The target is the alanine racemase C-terminal domain-containing protein, from bacteria.

Target sequence: MNFKGQIIQIRDLPDNTPVSYGRTYFTKGTQRIAVLSAGYGDGLPRSMSNRGKVLIQGKRVDIVGRVCMNMTMCDVSGVRDAMPGSEVVFLGSQGKETITGDDVASWTETISYEIFCSLGVGKRKEYVG

Starting binder, a 63-residue minibinder: GALPFMERLPENTPPEMFLSLLYFFYPDFDEDDDDYDDEDAREAKRYYRRRKAEYERRQREQQ

Modelled complex:
């Protein structure tokens, strides 16, 4: 099972800048923040907010801020080659790394069956581009 | 610019989310100072102000 998207945009944000809404995350020093092409309207659990990870360039990258209806933000400070259009894997493999249903379940404090149901059944979300 | 992302947000999105996008796209953004804004930033701020007014009106109507 795979759930993928893309980086839509990247910016360097100065220290103490709120990310997403609700003021649940502020940048810590200058951080390189990416906007991703999927949100909870696409089946991504809201509870991934400030907890979950994605794969970009074969590396695990932290989701920062609240998951929005149609976009999610993440800290790509450690991924120098990331750019708009880069593949983002929310569930599945990229390079040598894998995000499993159990990984997502652990971040969202639920079971992997519920994650597969959320991402797979009713949405038909095989690929997001 | 910020506007395509702001336009994707649901009708009842709190104004705070629009501000987060403004800071994301315009790091020197100042809500009260338009002197250094380019045209893209000015357009996005106008949209934010409209959505904020709409949101605040809906909050009053719920009272």
């Amino acid at each position: 099972m795979n759930f993928k998207g893309q980086i839509i945009q990247i910016r360097d944000l100065p220290d103490n800048t709120p990310v997403s809404y609700g003021r649940t995350y502020f940048t810590k020093g200058t951080q390189r923040i990416a906007v991703l092409s999927a949100g909870y309207g696409d089946g991504l659990p809201r509870s991934m907010s400030n907890r979950g990870k994605v794969l970009i360039q074969g590396k695990r990258v932290d989701i920062v801020g609240r998951v929005c209806m149609n976009m999610t933000m993440c800290d790509v400070s450690g991924v120098r080659d990331a750019m708009p259009g880069s593949e983002v894997v929310f569930l599945g493999s990229q390079g040598k790394e894998t995000i499993t249903g159990d990984d997502v379940a652990s971040w969202t404090e639920t079971i992997s069956y519920e994650i597969f149901c959320s991402l797979g059944v009713g949405k038909r979300k095989e690929y997001v581009g | 610019g910020a506007l395509p992302f702001m336009e994707r947000l649901p009708e009842n999105t709190p104004p705070e989310m629009f501000l987060s996008l403004l800071y994301f796209f315009y790091p020197d953004f100042d809500e009260d100072d338009d002197d250094y804004d380019d045209e893209d930033a000015r357009e996005a701020k106008r949209y934010y102000r409209r959505r904020k007014a709409e949101y605040e009106r809906r909050q009053r109507e719920q009272q």

Every structure and every binding effect described here is computed from predicted models; none has been measured.

## Variant 1: serine 20 to alanine

The first variant carries one mutation, serine 20 to alanine, in the binder's second helix. It ranks better than the starting design and becomes the best design so far. In the start, the binder's Ser20 side chain hydrogen-bonds to the backbone of the target's own Ser20 and rests against that residue. Ala20 gives up the hydrogen bond and keeps the contact. The whole pose also shifts: the binder's Phe5 trades target Met71 for Gln9, its Pro14 and Met17 gain contact with Met69, while Arg8 loses a backbone hydrogen bond to Asn70 and Pro10 leaves Met69. With so much moving at once, the contacts don't show which change matters.

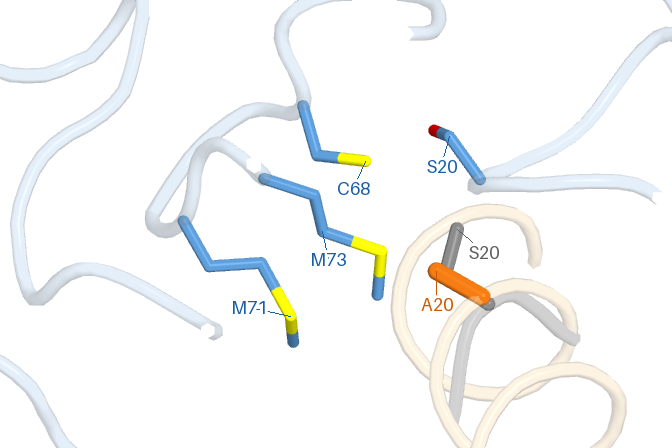
Close-up of serine 20 to alanine, with the old binder laid onto the new pose: old side chain gray, new one orange, and target residues, including Ser20, Cys68, Met71 and Met73, blue. Throughout, dashed lines are the polar contacts of just the one model drawn; the text follows the consensus of the predictions, so the two can differ.

## Variant 2: phenylalanine 24 to arginine

Phenylalanine 24 to arginine, also in helix 2, is predicted to impair binding severely, so the best design so far stays as it was. Phe24 lies against target residues Gln9, Ile10, Arg11, Ile33, Val35 and Met73, and its backbone hydrogen-bonds to Arg11. For the arginine version, the model gives no pose firm enough to read contacts from. A likely reason is charge: arginine brings a positive group to a largely greasy patch that also contains the target's positively charged Arg11.

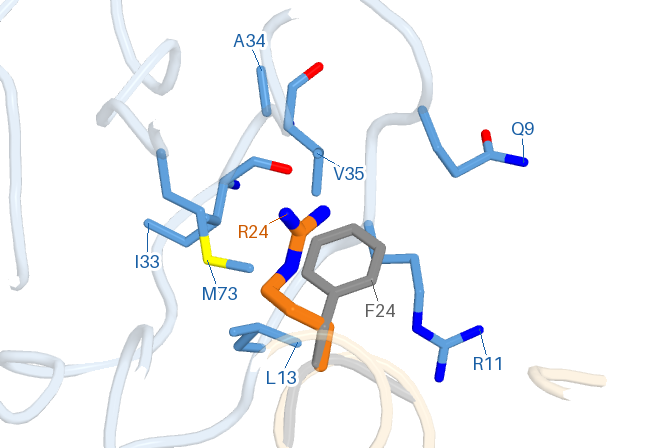
Close-up of phenylalanine 24 to arginine, with the variant laid onto the earlier design's pose, showing target residues Gln9, Arg11, Leu13, Ile33, Ala34, Val35 and Met73.

## Variant 3: threonine 13 to alanine

With threonine 13 to alanine, in the loop before helix 2, the modelled interface improves, and this variant becomes the best design so far. Thr13 makes only marginal contact with the target's Asn70, and Ala13 has no steady contact at all. The contacts therefore leave the gain unexplained. What the result does suggest is that the threonine side chain isn't needed here.

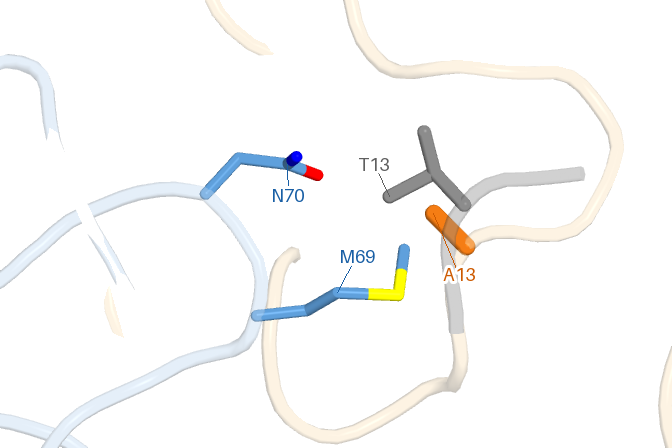
Close-up of threonine 13 to alanine, with target residues Met69 and Asn70.

## Variant 4: glutamate 16 to valine and methionine 17 to tryptophan

Two neighbouring mutations in helix 2 arrive together: glutamate 16 to valine and methionine 17 to tryptophan. The predicted effect is strongly negative, and the pair is not carried forward. Beforehand, Glu16 touches the target's Tyr21, and Met17 lies along Cys68, Met69, Asn70 and Met71. Afterwards the model no longer places the binder with confidence, so there are no new contacts to compare. Tryptophan's bulk may be hard to fit at position 17, but the loss can't be assigned to either mutation alone.

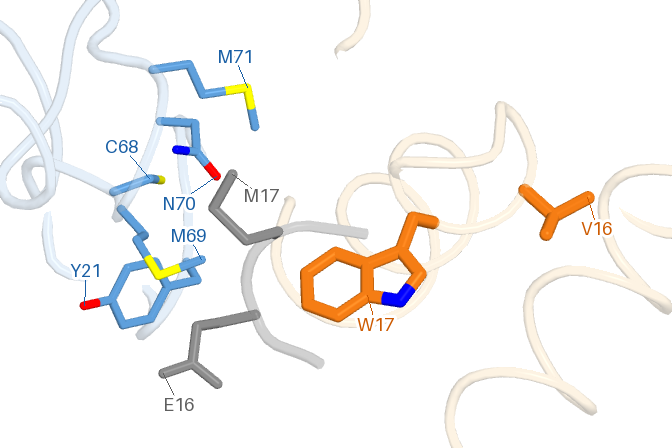
Close-up of methionine 17 to tryptophan and glutamate 16 to valine, with the variant laid onto the earlier design's pose, showing target residues Tyr21, Cys68, Met69, Asn70 and Met71.

## Variant 5: methionine 17 to aspartate and aspartate 28 to glycine

This variant joins methionine 17 to aspartate, in helix 2, with aspartate 28 to glycine, in the loop that follows. It ranks far better and becomes the best design so far. Asp17 replaces methionine's greasy contacts with hydrogen bonds from its side chain to the backbone of target Met69 and Asn70, plus one to the Asn70 side chain, while still touching Met69 and Met71. The binder's Leu9 also gains contact with Asn70. Position 28 has no steady target contact before or after. The visible gains centre on Asp17, whose polar, charged side chain probably suits this hydrogen-bonding stretch, though the pair is never split to confirm it.

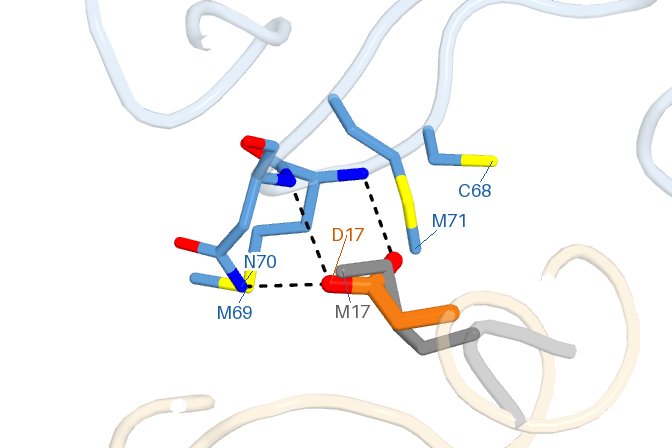
Close-up of methionine 17 to aspartate, with target residues Cys68, Met69, Asn70 and Met71.

## Variant 6: aspartate 17 to phenylalanine

Aspartate 17 to phenylalanine returns to the same position and ranks far worse; aspartate stays in the best design so far. Phe17 touches plenty of the target: Tyr21, Tyr40, Cys68 and Met69. But it loses every hydrogen bond Asp17 makes to Met69 and Asn70, and the binder's Leu9 lets go of Asn70 too. The likely lesson is that new greasy contact doesn't repay the lost polar ones, since phenylalanine's side chain can't hydrogen-bond in their place.

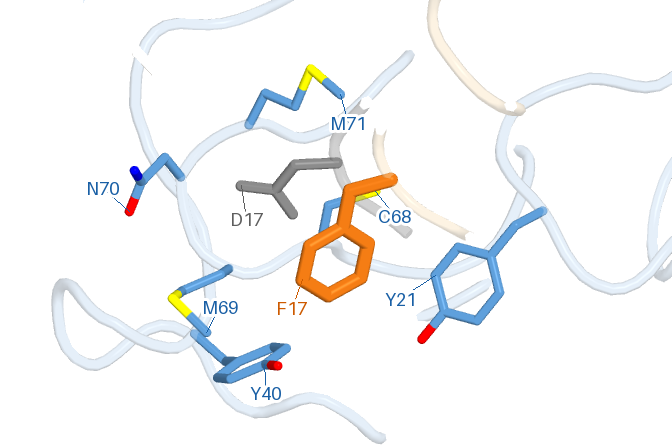
Close-up of aspartate 17 to phenylalanine, with target residues Tyr21, Tyr40, Cys68, Met69, Asn70 and Met71.

## Variant 7: proline 10 to leucine

Proline 10 to leucine, in the loop between the first two helices, is predicted to weaken binding greatly, and the best design so far is unchanged. Pro10 sits against the target's Asn70; Leu10 has no steady target contact. Its neighbour Leu9 moves from Asn70 to Ile8, and Asp17 loses its hydrogen bond to the Asn70 side chain. Leucine is greasy enough, so the trouble may lie in the loop's shape, which proline's rigid ring helps to hold.

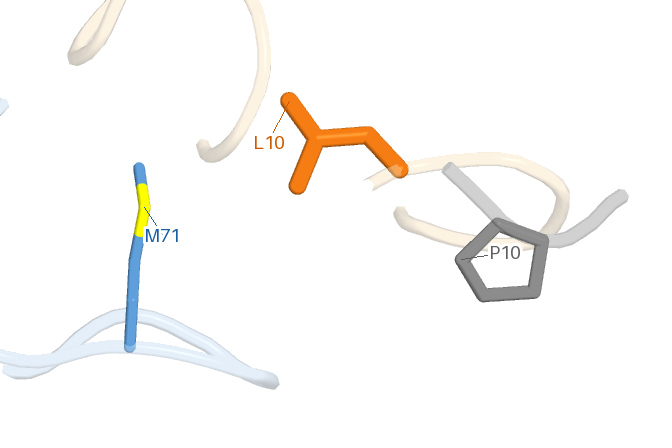
Close-up of proline 10 to leucine, with the old binder laid onto the new pose, showing target residue Met71.

## Variant 8: phenylalanine 24 to tryptophan

Phenylalanine 24 to tryptophan keeps an aromatic ring in place, yet the modelled interface deteriorates, and phenylalanine is retained. Locally, Trp24 looks like a gain: it keeps all of Phe24's contacts, adds Leu13 and forms a hydrogen bond to Gln9. The losses are next door. The binder's Phe5 leaves Gln9, Phe25 loses its backbone hydrogen bond to Arg11, and Pro27 leaves Pro14. Perhaps the larger ring fits only by disturbing its neighbours.

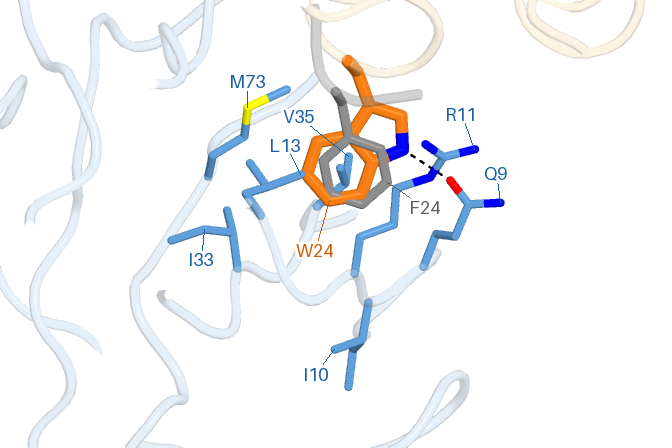
Close-up of phenylalanine 24 to tryptophan, with target residues Gln9, Ile10, Arg11, Leu13, Ile33, Val35 and Met73.

## Variant 9: alanine 13 to tyrosine and alanine 20 to methionine

Here two small residues grow at once, alanine 13 to tyrosine and alanine 20 to methionine. The variant ranks far worse, so both alanines stay. Tyr13 now contacts the target's Asn70, and Met20 reaches Ser20, Val35, Cys68, Met71 and Met73, while the binder's Glu16 gains a hydrogen bond to Tyr40. Against that, Leu9 and Pro10 both lose Asn70, and Phe25 loses Gln9. The added bulk may push established contacts away, but this pair doesn't show which residue is responsible.

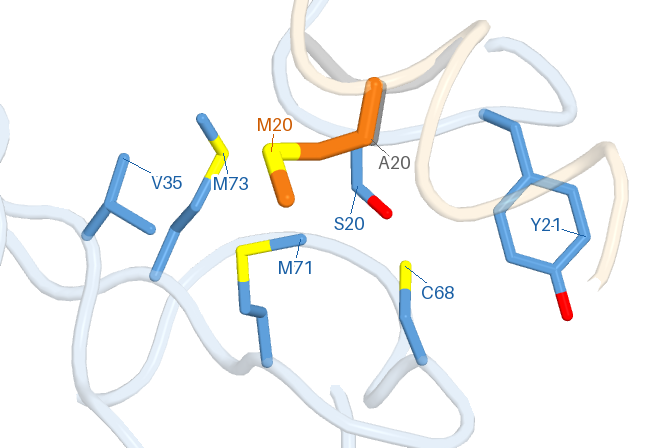
Close-up of alanine 20 to methionine, with target residues Ser20, Tyr21, Val35, Cys68, Met71 and Met73.

## Variant 10: proline 4 to arginine and aspartate 33 to glutamate

Proline 4 to arginine, in helix 1, and aspartate 33 to glutamate, in a loop, together leave the predicted binding about the same, and neither is adopted. Neither position has a steady target contact before or after the change, which fits the flat result.

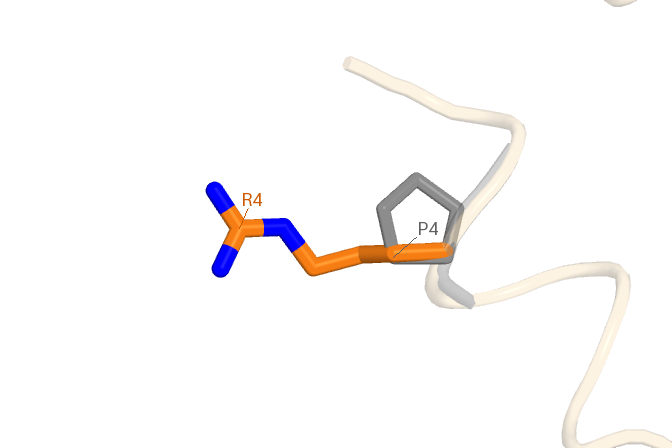
Close-up of proline 4 to arginine; no target residue is close enough to be drawn.

## Variant 11: leucine 19 to phenylalanine and proline 27 to arginine

The pair of leucine 19 to phenylalanine, in helix 2, and proline 27 to arginine, in the following loop, ranks worse, and the best design so far stands. Phe19 settles on the target's Tyr21, which Leu19 only grazes, and Arg27 keeps Pro27's contact with Pro14. On contacts alone nothing is lost, so they don't explain the decline, nor can it be pinned on one mutation.

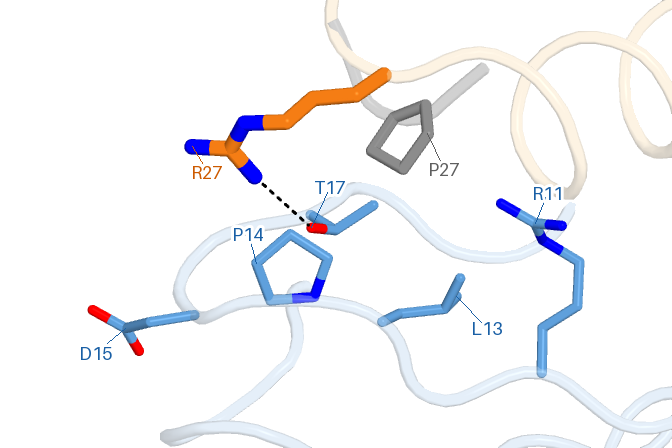
Close-up of proline 27 to arginine, with target residues Arg11, Leu13, Pro14, Asp15 and Thr17.

## Variant 12: aspartate 40 to glutamate

Aspartate 40 to glutamate, in helix 3, makes essentially no difference to the predicted binding and is not carried forward. The position lacks a steady target contact either way, and the mutation keeps the negative charge, so little change is expected.

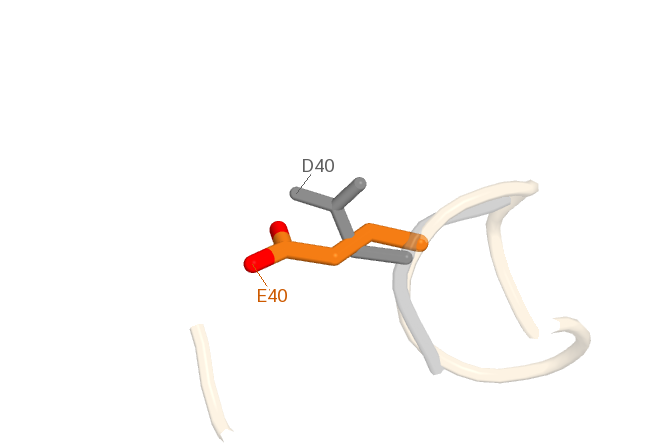
Close-up of aspartate 40 to glutamate; no target residue is close enough to be drawn.

## Variant 13: alanine 20 to phenylalanine

Alanine 20 to phenylalanine tests a large side chain at position 20 by itself. The predicted effect is strongly negative, and alanine remains. Phe20 touches target residues Ser20, Val35, Cys68, Met71, Thr72 and Met73, where Ala20 touches only Ser20, and the binder's Leu9 picks up Met71. More contacts, then, accompany a much poorer ranking. One plausible reading is that the space is too tight for a bulky side chain, although the contacts don't show the strain directly.

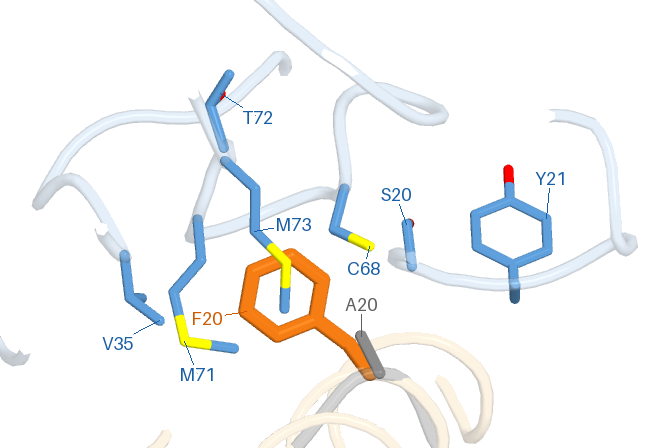
Close-up of alanine 20 to phenylalanine, with target residues Ser20, Tyr21, Val35, Cys68, Met71, Thr72 and Met73.

## Variant 14: aspartate 32 to asparagine and alanine 53 to glutamate

Aspartate 32 to asparagine, in a loop, and alanine 53 to glutamate, in helix 3, rank about level with the best design so far, which is kept. One mutation removes a negative charge and the other adds one, but neither residue has a steady target contact at any point.

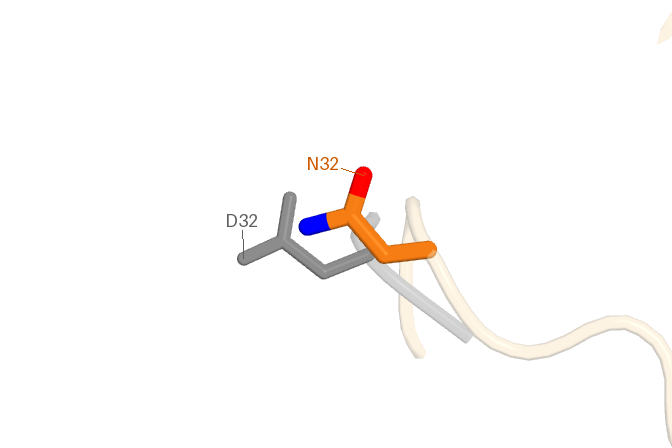
Close-up of aspartate 32 to asparagine; no target residue is close enough to be drawn.

## Variant 15: alanine 53 to glutamate

On its own, alanine 53 to glutamate again leaves the ranking about where it was, and it is not adopted. Position 53 stays clear of the target, so the added charge has no evident partner there.

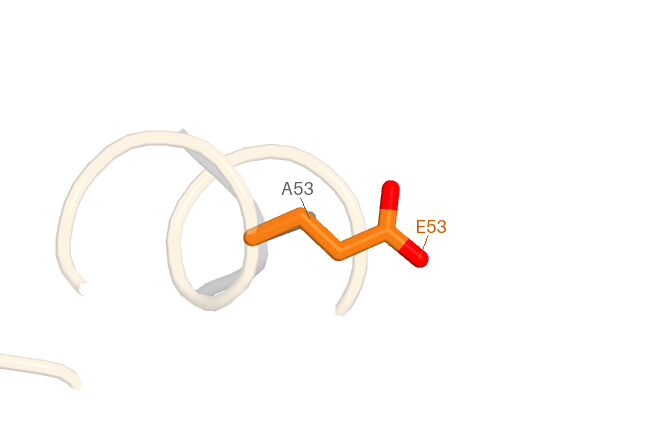
Close-up of alanine 53 to glutamate; no target residue is close enough to be drawn.

## Variant 16: leucine 9 to asparagine and phenylalanine 25 to glutamine

Leucine 9 to asparagine, in the first loop, and phenylalanine 25 to glutamine, in helix 2, are together predicted to impair binding severely; both original residues stay. Asn9 only grazes the target's Asn70, where Leu9 rests firmly. Gln25 likewise only grazes Gln9 and Arg11, and Phe25's backbone hydrogen bond to Arg11 is gone. The binder's Asp17 also loses contact with Met71. Swapping two greasy side chains for polar ones probably costs contact at both sites, but their shares can't be separated.

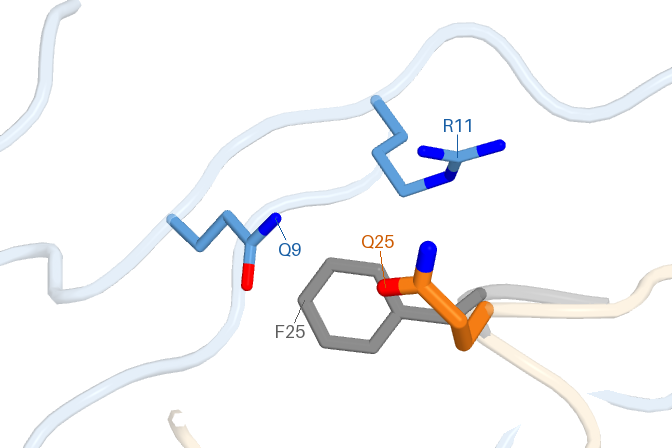
Close-up of phenylalanine 25 to glutamine, with target residues Gln9 and Arg11.

## Variant 17: proline 4 to arginine

Proline 4 to arginine, now alone, is again roughly neutral in predicted binding, and the best design so far is unchanged. Arg4 finds no steady contact with the target, just as Pro4 has none.

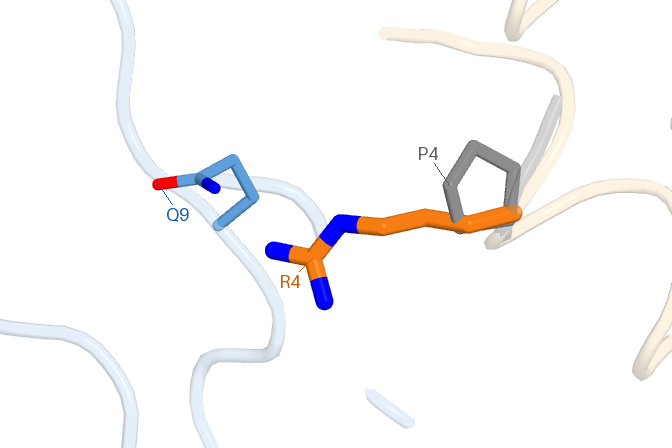
Close-up of proline 4 to arginine, with target residue Gln9.

## The final design

The overall best is the design set by variant 5, carrying serine 20 to alanine, threonine 13 to alanine, methionine 17 to aspartate and aspartate 28 to glycine. It ranks far better than the start, and its modelled interface is confident.

Final binder sequence: GALPFMERLPENAPPEDFLALLYFFYPGFDEDDDDYDDEDAREAKRYYRRRKAEYERRQREQQ

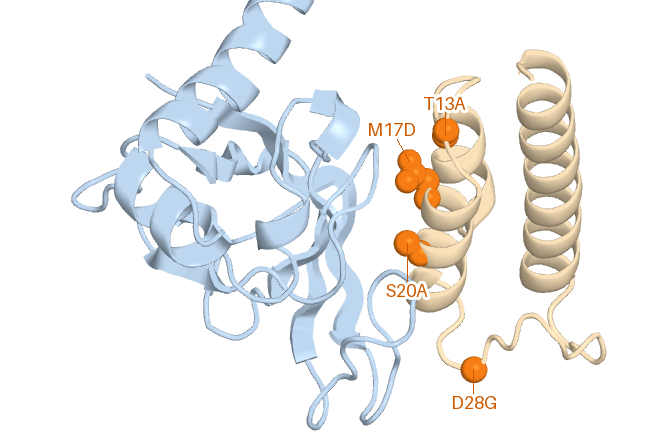
The whole final complex, target pale blue and binder pale orange, with the side chains that differ from the start as orange spheres.

## What this target wants from a binder

The predictions favor a binder whose second helix carries most of the interface. At position 24 they favor phenylalanine, set against the target's Gln9, Ile10, Arg11, Ile33, Val35 and Met73; arginine fares far worse there and tryptophan worse. Beside it, Phe25 covers Gln9 and Arg11. A greasy aromatic looks useful there too, though its only replacement, glutamine, is tried together with a change at Leu9.

Position 17 faces the target's Met69 to Met71 stretch, and the predictions favor a side chain that can hydrogen-bond there. Aspartate does so, and phenylalanine in its place ranks far worse despite its wide contact. At position 20 they favor something small: alanine ranks above serine, and phenylalanine far below alanine. Methionine also does badly, but only alongside tyrosine 13. Alanine is preferred to threonine at position 13.

In the first loop, Pro10 is worth keeping beside the target's Asn70, since leucine does far worse. Leu9 contacts the same residue, but its own contribution is not isolated. Positions 4, 40 and 53, away from the interface, tolerate the changes tried without clear gain or loss.

The main thing to avoid is judging a mutation by how much target it touches. Phenylalanine at 17 or 20 and tryptophan at 24 all gain contacts and still rank lower, so the predictions favor matched size and polarity over sheer bulk.